Recognition of the chaperone DnaJ by a helical minibinder

The surface that the binder covered on the molecular chaperone DnaJ consisted mainly of one face of a helix and the loops on either side. It mixed nonpolar side chains with glutamates and exposed backbone, and the 94-residue minibinder lay across it on its second and third helices.

Target sequence: MQGVDPMTIIHECDRCNATGRVIETSDGFRCEGCYEEAQEQVRSEASCPECGRLGVTATGICYACENT

Starting binder sequence: SEVERIREQLEELRRELRENRRIIDELKRMASPESILSVEKFERLLNFQERFVDVLARRAERPGAARFLEMGQRLADETQADIMALLSRIKAAQ

Computed backbone of the complex, before any changes:
Amino acid sequence: MQGVDPMTIIHECDRCNATGRVIETSDGFRCEGCYEEAQEQVRSEASCPECGRLGVTATGICYACENT
Amino acid sequence: SEVERIREQLEELRRELRENRRIIDELKRMASPESILSVEKFERLLNFQERFVDVLARRAERPGAARFLEMGQRLADETQADIMALLSRIKAAQ
């Protein structure tokens, strides 16, 4: 084992093949970047339920509606 | 009415989110270097989903509420699949 600590999790992302720490999903391993990119895309494509603009924050509405 | 249907579906979603919270709390007690990143990310999604349901409940009469409920339901179901698979793997290793 060439420098890999047996207590360290090293996996390969199923989407981009980057090695390192991963999120273990039911559909496979994802590096943090691929995982976050998928979440951001879902939010960026969602319409704000208050005003209909594209893009919601973690609160479920867009920044403009969140601040009114 | 459609608003009443949406509110019934929101209550079902809240029940699912509460169950997912219980599973995540169990995963946190069992956390290890191998799983902690996954548990952190799944909990952040659950936090978003819980807040999202609260927002939607206050705005169930607004246009698009049904589509937003569908998105919330998909995310909750995906999170549930992820946390149940992780819990099953951890328990199988014990």

All structures and binding outcomes were computed, not measured in the laboratory. Each variant carried substitutions in the binder and was compared with the current lead, initially the starting design.

The first variant was E34T+F48W+A81V. Binder Phe48 had rested on target Ala58 and Gly60, Ala81 had grazed target Ser26, and Glu34 had no steady partner. Versus the current lead, the variant was predicted to be much the weaker binder. No reliable pose emerged; tryptophan may have been too bulky for the loop, but its effect was not isolated.

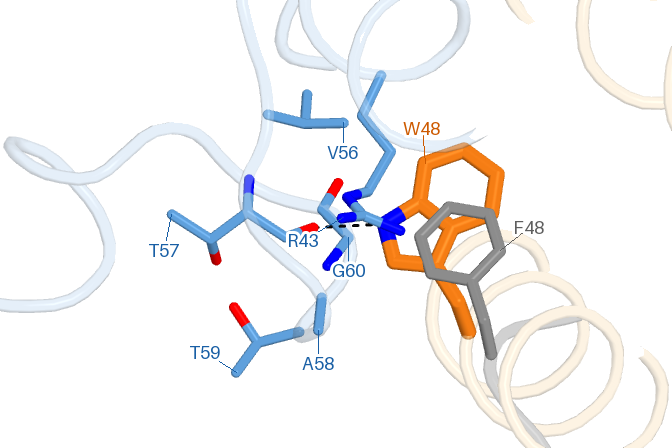
F48W near target Ala58 and Gly60, with the old side chain gray, the new one orange and target residues blue. The close-ups each come from a single predicted structure, whose polar contacts are dashed; the text follows the consensus of the predictions, so the two can differ.

In R62G+D82H+R89I, the two arginines had formed salt bridges to target Glu50 and Glu24, respectively, while Asp82 had hydrogen-bonded to target Ser26. As a result of these substitutions, computed affinity decreased sharply. The binder could not be placed with confidence, plausibly because it had lost polar anchors on both sides of the target helix.

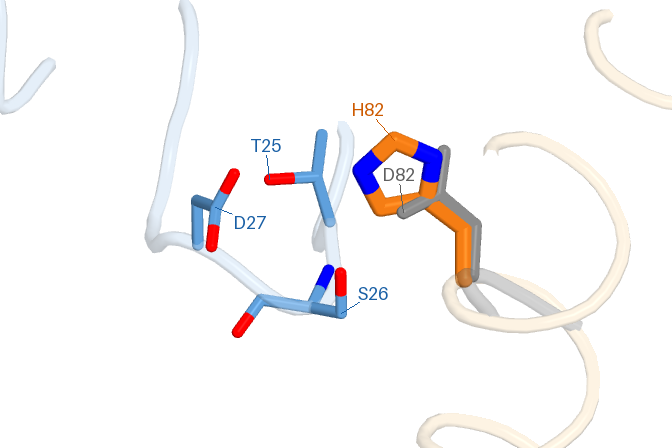
D82H, laid onto the earlier pose, beside target Thr25, Ser26 and Asp27.

E34Y+L75Q changed the unengaged Glu34 and a leucine that lay against target Val42. The expectation was that the pair weakened binding. The new contacts were uncertain, although a polar amide would be a poorer companion for valine than leucine had been.

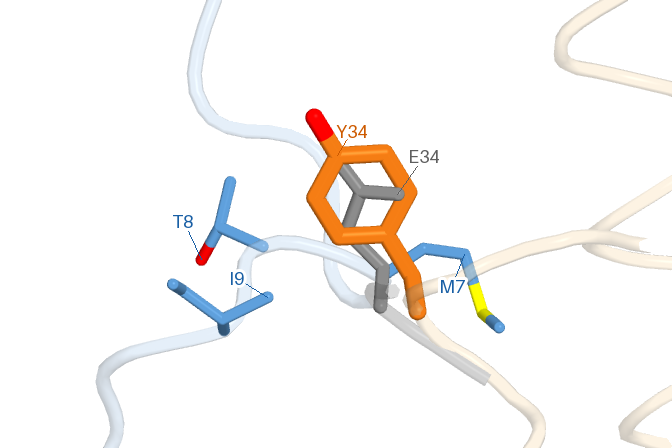
E34Y near target Met7, Thr8 and Ile9.

K41E+F68R+L75I altered three contacts. Binder Lys41 had lain on target Ile23 and Tyr35 and paired with Glu32 and Glu36; Phe68 had touched target Ser47 and Pro49, and Leu75 target Val42. In their presence, modelled binding appeared diminished. There was no dependable pose, but repulsion between the new glutamate and the two on the target was a reasonable suspect.

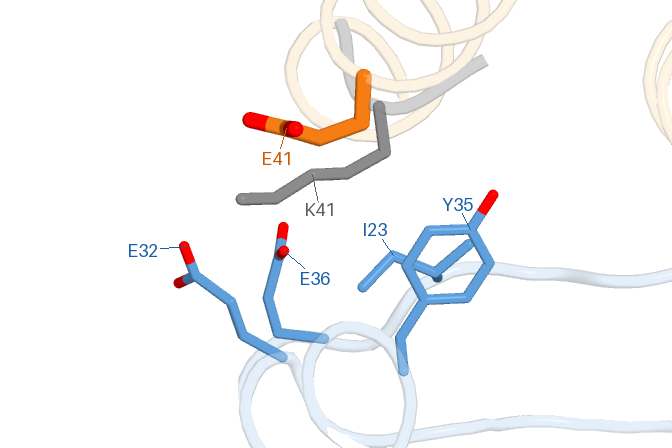
K41E, laid onto the earlier pose, with target Ile23, Glu32, Tyr35 and Glu36.

F68V+R89L replaced the ring beside target Pro49 and the arginine paired with target Glu24. This variant was predicted to bind far more weakly than the current lead. Its placement was unresolved. Valine has less reach than phenylalanine and leucine cannot form a salt bridge, so either could have been responsible.

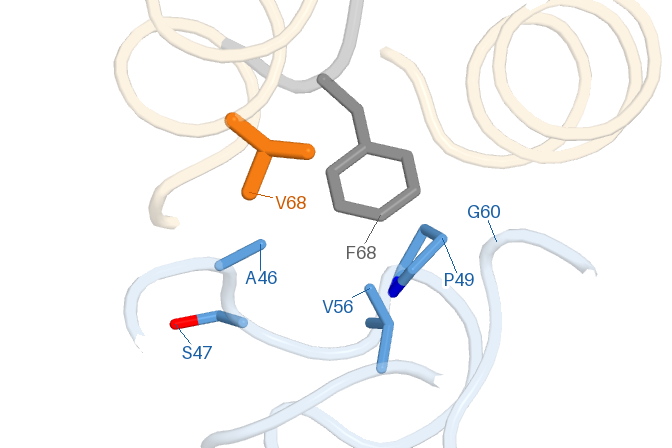
F68V near target Ser47, Pro49 and Val56.

In P33V+S38H+L75T, the proline had brushed target Met7, the serine had touched target Ile23 and hydrogen-bonded to the Glu24 backbone, and the leucine had met target Val42. Predicted affinity fell steeply as a result. No convincing complex formed in the calculation, perhaps because histidine crowded the serine's site or threonine offered too little nonpolar surface.

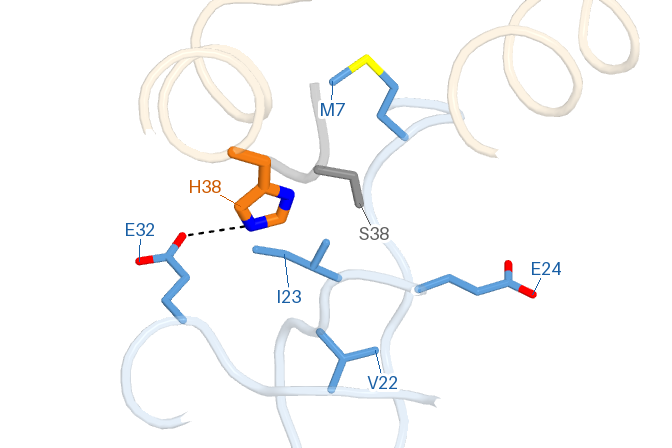
S38H beside target Val22, Ile23 and Glu24.

L37R+M71L exchanged a leucine lying on target Arg21 and Ile23 and a methionine touching target Ala46. The pair was expected to weaken binding greatly. The pose was indeterminate, though setting one arginine against another may have been costly, as may trading flexible methionine for a branched side chain.

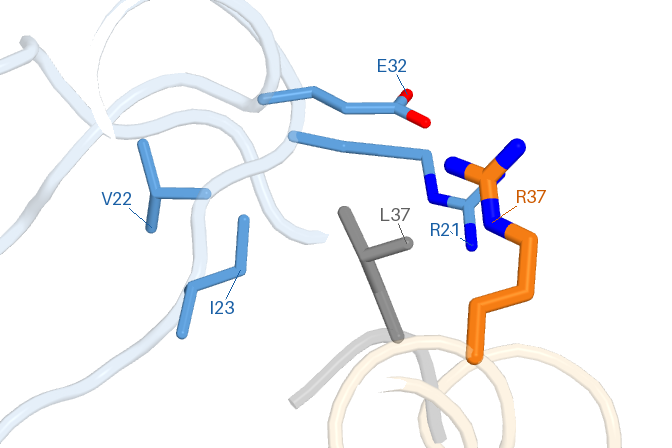
L37R, laid onto the earlier pose, with target Arg21, Ile23 and Glu32.

I36M+F52E+A85L involved lighter contacts: Ile36 had skimmed target Arg21, Phe52 had skimmed target Gly60, and Ala85 had sat against target Ser26. With these substitutions, computed binding appeared greatly diminished. No trustworthy pose remained. Burying a carboxylate or crowding the serine could have contributed, but the old contacts explained little.

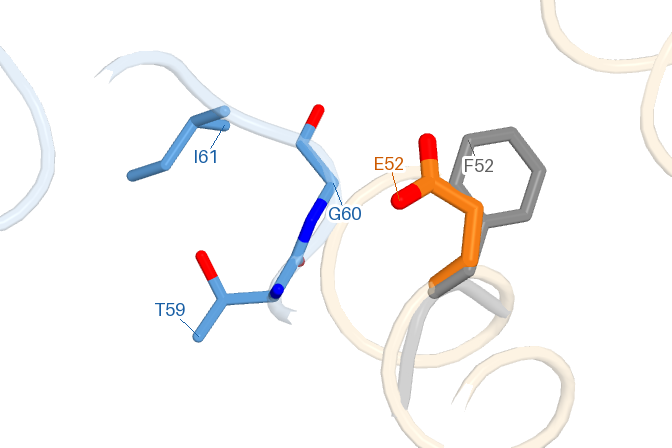
F52E, laid onto the earlier pose, near target Thr59, Gly60 and Ile61.

E34K+K41N+M71L reversed the charge of the free Glu34, removed the lysine bridging target Glu32 and Glu36, and replaced the methionine on target Ala46. Against the current lead, it was predicted to be a much poorer binder. New contacts could not be assigned. M71L had now featured in two large losses, though never alone, and asparagine lacked the lysine's length and charge.

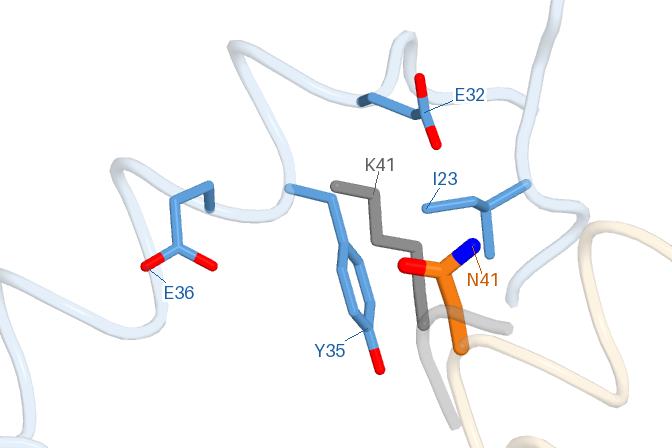
K41N with target Ile23, Glu32, Tyr35 and Glu36.

I36V+L45Q+R51Q lay wholly in the binder's second helix. Leu45 had rested on target Gln39, while Ile36 had only grazed target Arg21, and Arg51 target Ala58 and Thr59. As a result of the three substitutions, predicted affinity increased greatly, and the variant became the current lead. Binder Gln45 kept the Gln39 contact, Gln51 settled against Thr59, and Val36 had no steady partner. The closer fit at Thr59 may have helped, but credit could not be apportioned.

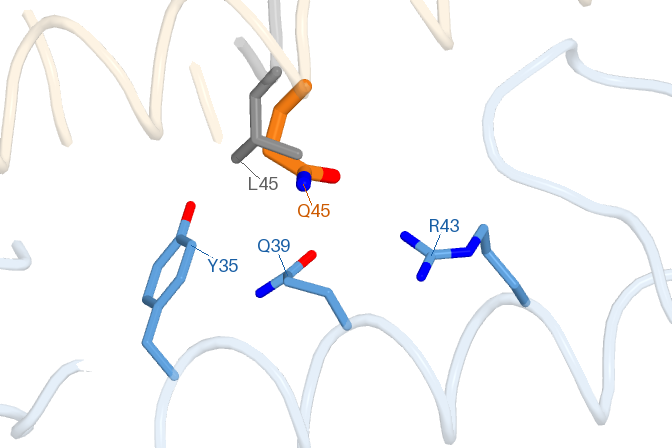
L45Q beside target Tyr35, Gln39 and Arg43.

S35Q+D82L changed a serine with no regular contact and the aspartate that touched target Thr25 and hydrogen-bonded to Ser26. The prediction was that it weakened binding severely. The pose became uncertain, as it had when Asp82 was previously replaced, suggesting that this loop needed the carboxylate's hydrogen bonds.

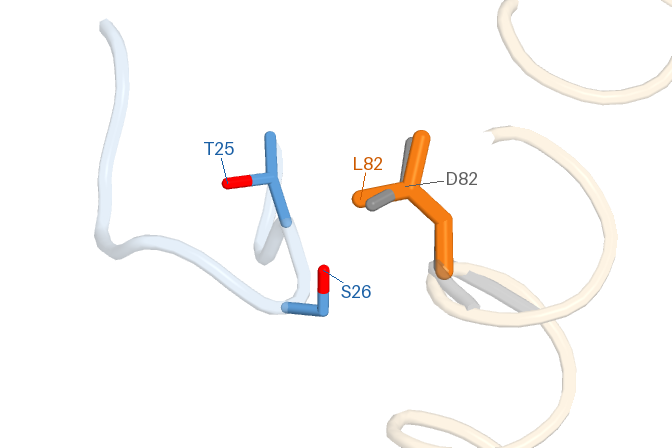
D82L, laid onto the earlier pose, beside target Thr25 and Ser26.

S35R+Q45L+F48N altered the same free serine, the glutamine on target Gln39, and a phenylalanine that by then covered target Arg43, Val56, Ala58 and Gly60. In their presence, modelled binding appeared enhanced, and this variant became the current lead. Binder Arg35 formed a salt bridge with target Glu24, the restored Leu45 touched target Tyr35 and Gln39, and Asn48 kept only Ala58. The pose shifted, bringing binder Glu34 onto target Met7 and Thr8 and Leu37 onto target Glu32, while Lys41 left target Tyr35 and Glu36 and Phe52 left target Pro49. The new ion pair and reseating probably outweighed those losses.

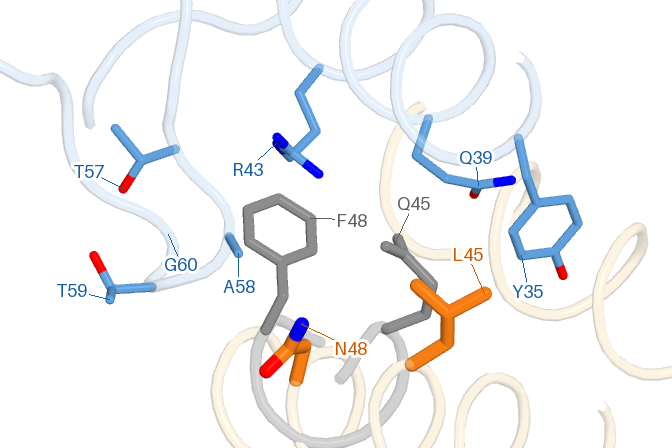
F48N and Q45L with target Tyr35, Gln39, Arg43 and Ala58.

In L45W+F52R+R67E, the leucine had lain on target Tyr35 and Gln39, the phenylalanine had spanned target Ala58 to Gly60, and the arginine had hydrogen-bonded to the backbone of target Glu45. Versus the current lead, this was predicted to be by far the weaker binder. It found no clear pose. Excess bulk at position 45 or a charge at 52 could each have disturbed the fit.

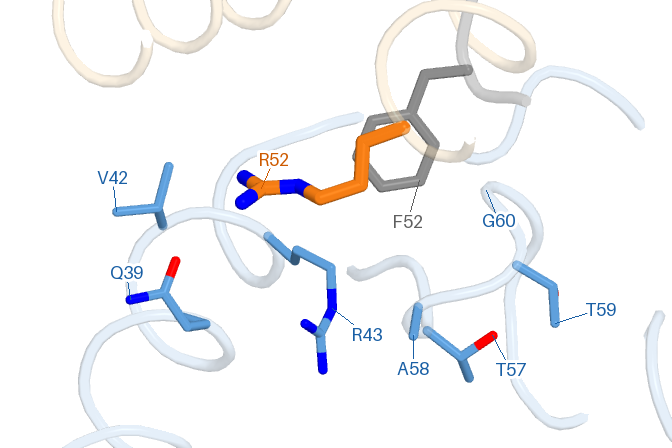
F52R, laid onto the earlier pose, near target Arg43, Ala58, Thr59 and Gly60.

L45V+Q51T+V55S shortened three side chains. Leu45 had touched target Tyr35 and Gln39, Gln51 had hydrogen-bonded to the backbone of target Thr59, and Val55 had met target Pro49. Computed affinity dropped markedly in consequence. Binder Val45 reached only Tyr35, Thr51 touched Thr59 without the hydrogen bond, and Ser55 left Pro49. Elsewhere, binder Arg62 gained a salt bridge to target Glu50, but hydrogen bonds to target Glu45 and Tyr35 disappeared. The shorter residues apparently could not fill the interface.

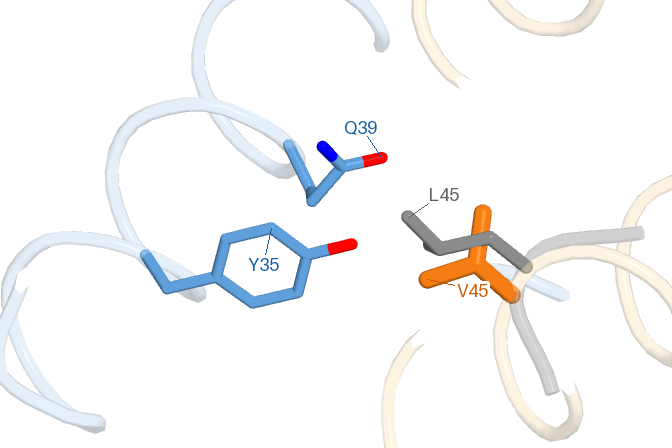
L45V beside target Tyr35 and Gln39.

R67Q+F68Y replaced the arginine bonded to the backbone of target Glu45 and the ring lying on target Pro49, Val56 and Gly60. The pair was expected to strengthen binding, and the variant became the current lead. Binder Tyr68 stayed on Pro49 and Gly60 and added a hydrogen bond to the Gly60 backbone. Gln67 only brushed target Glu45 to Ser47, and Glu34 left target Met7. The tyrosine hydroxyl offered the likeliest explanation, although it was not tested alone.

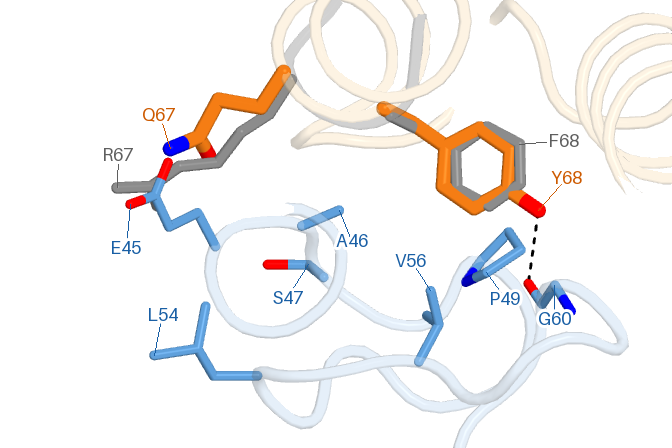
F68Y and R67Q with target Glu45, Pro49, Val56 and Gly60.

In N48E+Q51K+L75Q, the asparagine had touched target Ala58, the glutamine had bonded to the backbone of target Thr59, and the leucine had rested on target Gln39 and Val42. With these substitutions, predicted binding appeared much diminished. Binder Glu48 gained a salt bridge to target Arg43, but Lys51 had no steady contact and Gln75 scarcely reached its partners. Binder Leu45, Val55 and Met71 also lost packing. The ion pair seemingly could not compensate for a looser interface.

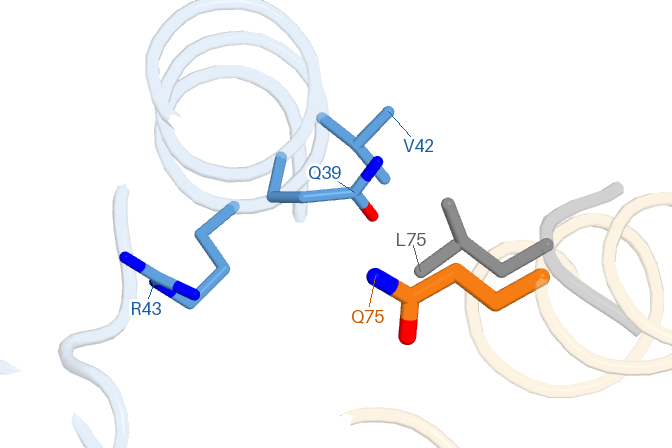
L75Q beside target Gln39, Val42 and Arg43.

S38K+F52K+R74K introduced three lysines. Ser38 had bonded to the backbone of target Glu24, Phe52 had covered target Ala58 to Gly60, and Arg74 had leaned on target Val42. Relative to the current lead, the variant was predicted to bind far more weakly, and its position could not be established. Every variant with a charge at position 52 had fared badly, which suggested a need for the uncharged ring, although other substitutions were always present.

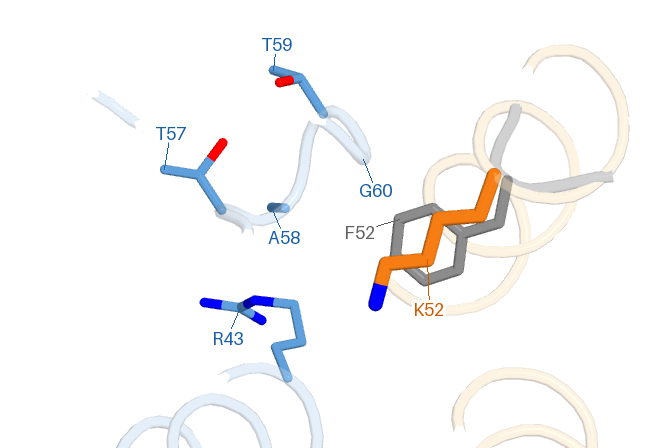
F52K, laid onto the earlier pose, near target Arg43, Ala58, Thr59 and Gly60.

E34S+Y68R changed a glutamate that touched target Ile9 and paired with it backbone to backbone, and the tyrosine on target Pro49 and Gly60. As a result, computed affinity decreased greatly. Binder Ser34 moved its backbone bond to target Met7, while Arg68 touched target Pro49 and Ile61 and bonded to the Thr59 backbone. Salt bridges formed to target Glu36 and Glu50, but binder Gln51 lost its hydrogen bond, and Leu37 and Leu45 lost packing. Again, added ion pairs seemed a poor exchange for close fit.

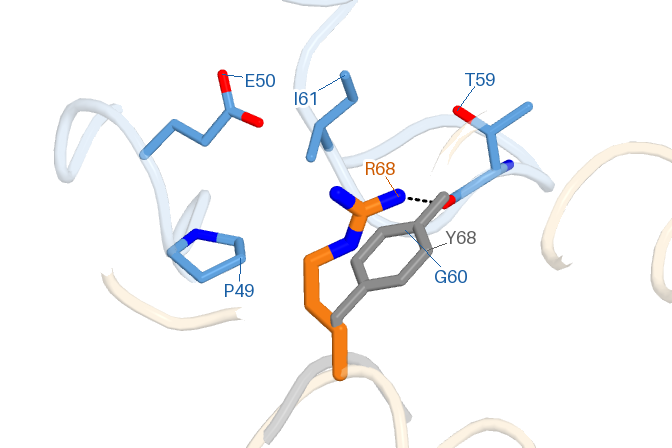
Y68R, with the old binder laid onto the new pose, near target Pro49, Thr59, Gly60 and Ile61.

The best design overall was therefore the lead established by R67Q+F68Y. It differed from the start by S35R+I36V+F48N+R51Q+R67Q+F68Y and was predicted to bind far better, with a confidently modelled interface.

Final binder sequence: SEVERIREQLEELRRELRENRRIIDELKRMASPERVLSVEKFERLLNNQEQFVDVLARRAERPGAAQYLEMGQRLADETQADIMALLSRIKAAQ

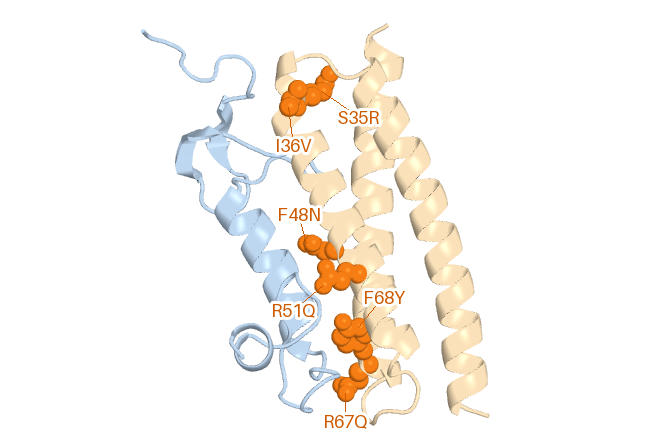
The final complex, with the target pale blue, the binder pale orange and side chains that differ from the start as orange spheres.

Because substitutions always came in groups, the preferences of single positions remained inferences. The predictions favored a largely nonpolar center, with binder Phe42, Leu45, Met71 and Leu75 along the target helix from Tyr35 to Arg43; glutamine was also accommodated at position 45. Against the target loop bearing Pro49, Thr59 and Gly60, they favored an aromatic ring at binder position 52, valine at 55, and neutral side chains able to hydrogen-bond to backbone, namely Gln51 and Tyr68. Position 48 did not need a ring. Around target Ile23 to Ser26, they favored small polar Ser38 and Asp82 as hydrogen-bonding partners, with Leu37 and the long Lys41 packed nearby. At the edges, binder Arg35 and Arg89 complemented target Glu24, and Arg59 and Arg62 engaged target Glu50.

The changes to avoid, on these predictions, were a charge at binder position 52, loss of the ring at 68, removal of Lys41, Asp82 or Arg89, bulky residues at 38, tryptophan at 45 or 48, and polar residues at 75. New salt bridges were not enough when central packing and backbone hydrogen bonds were lost with them.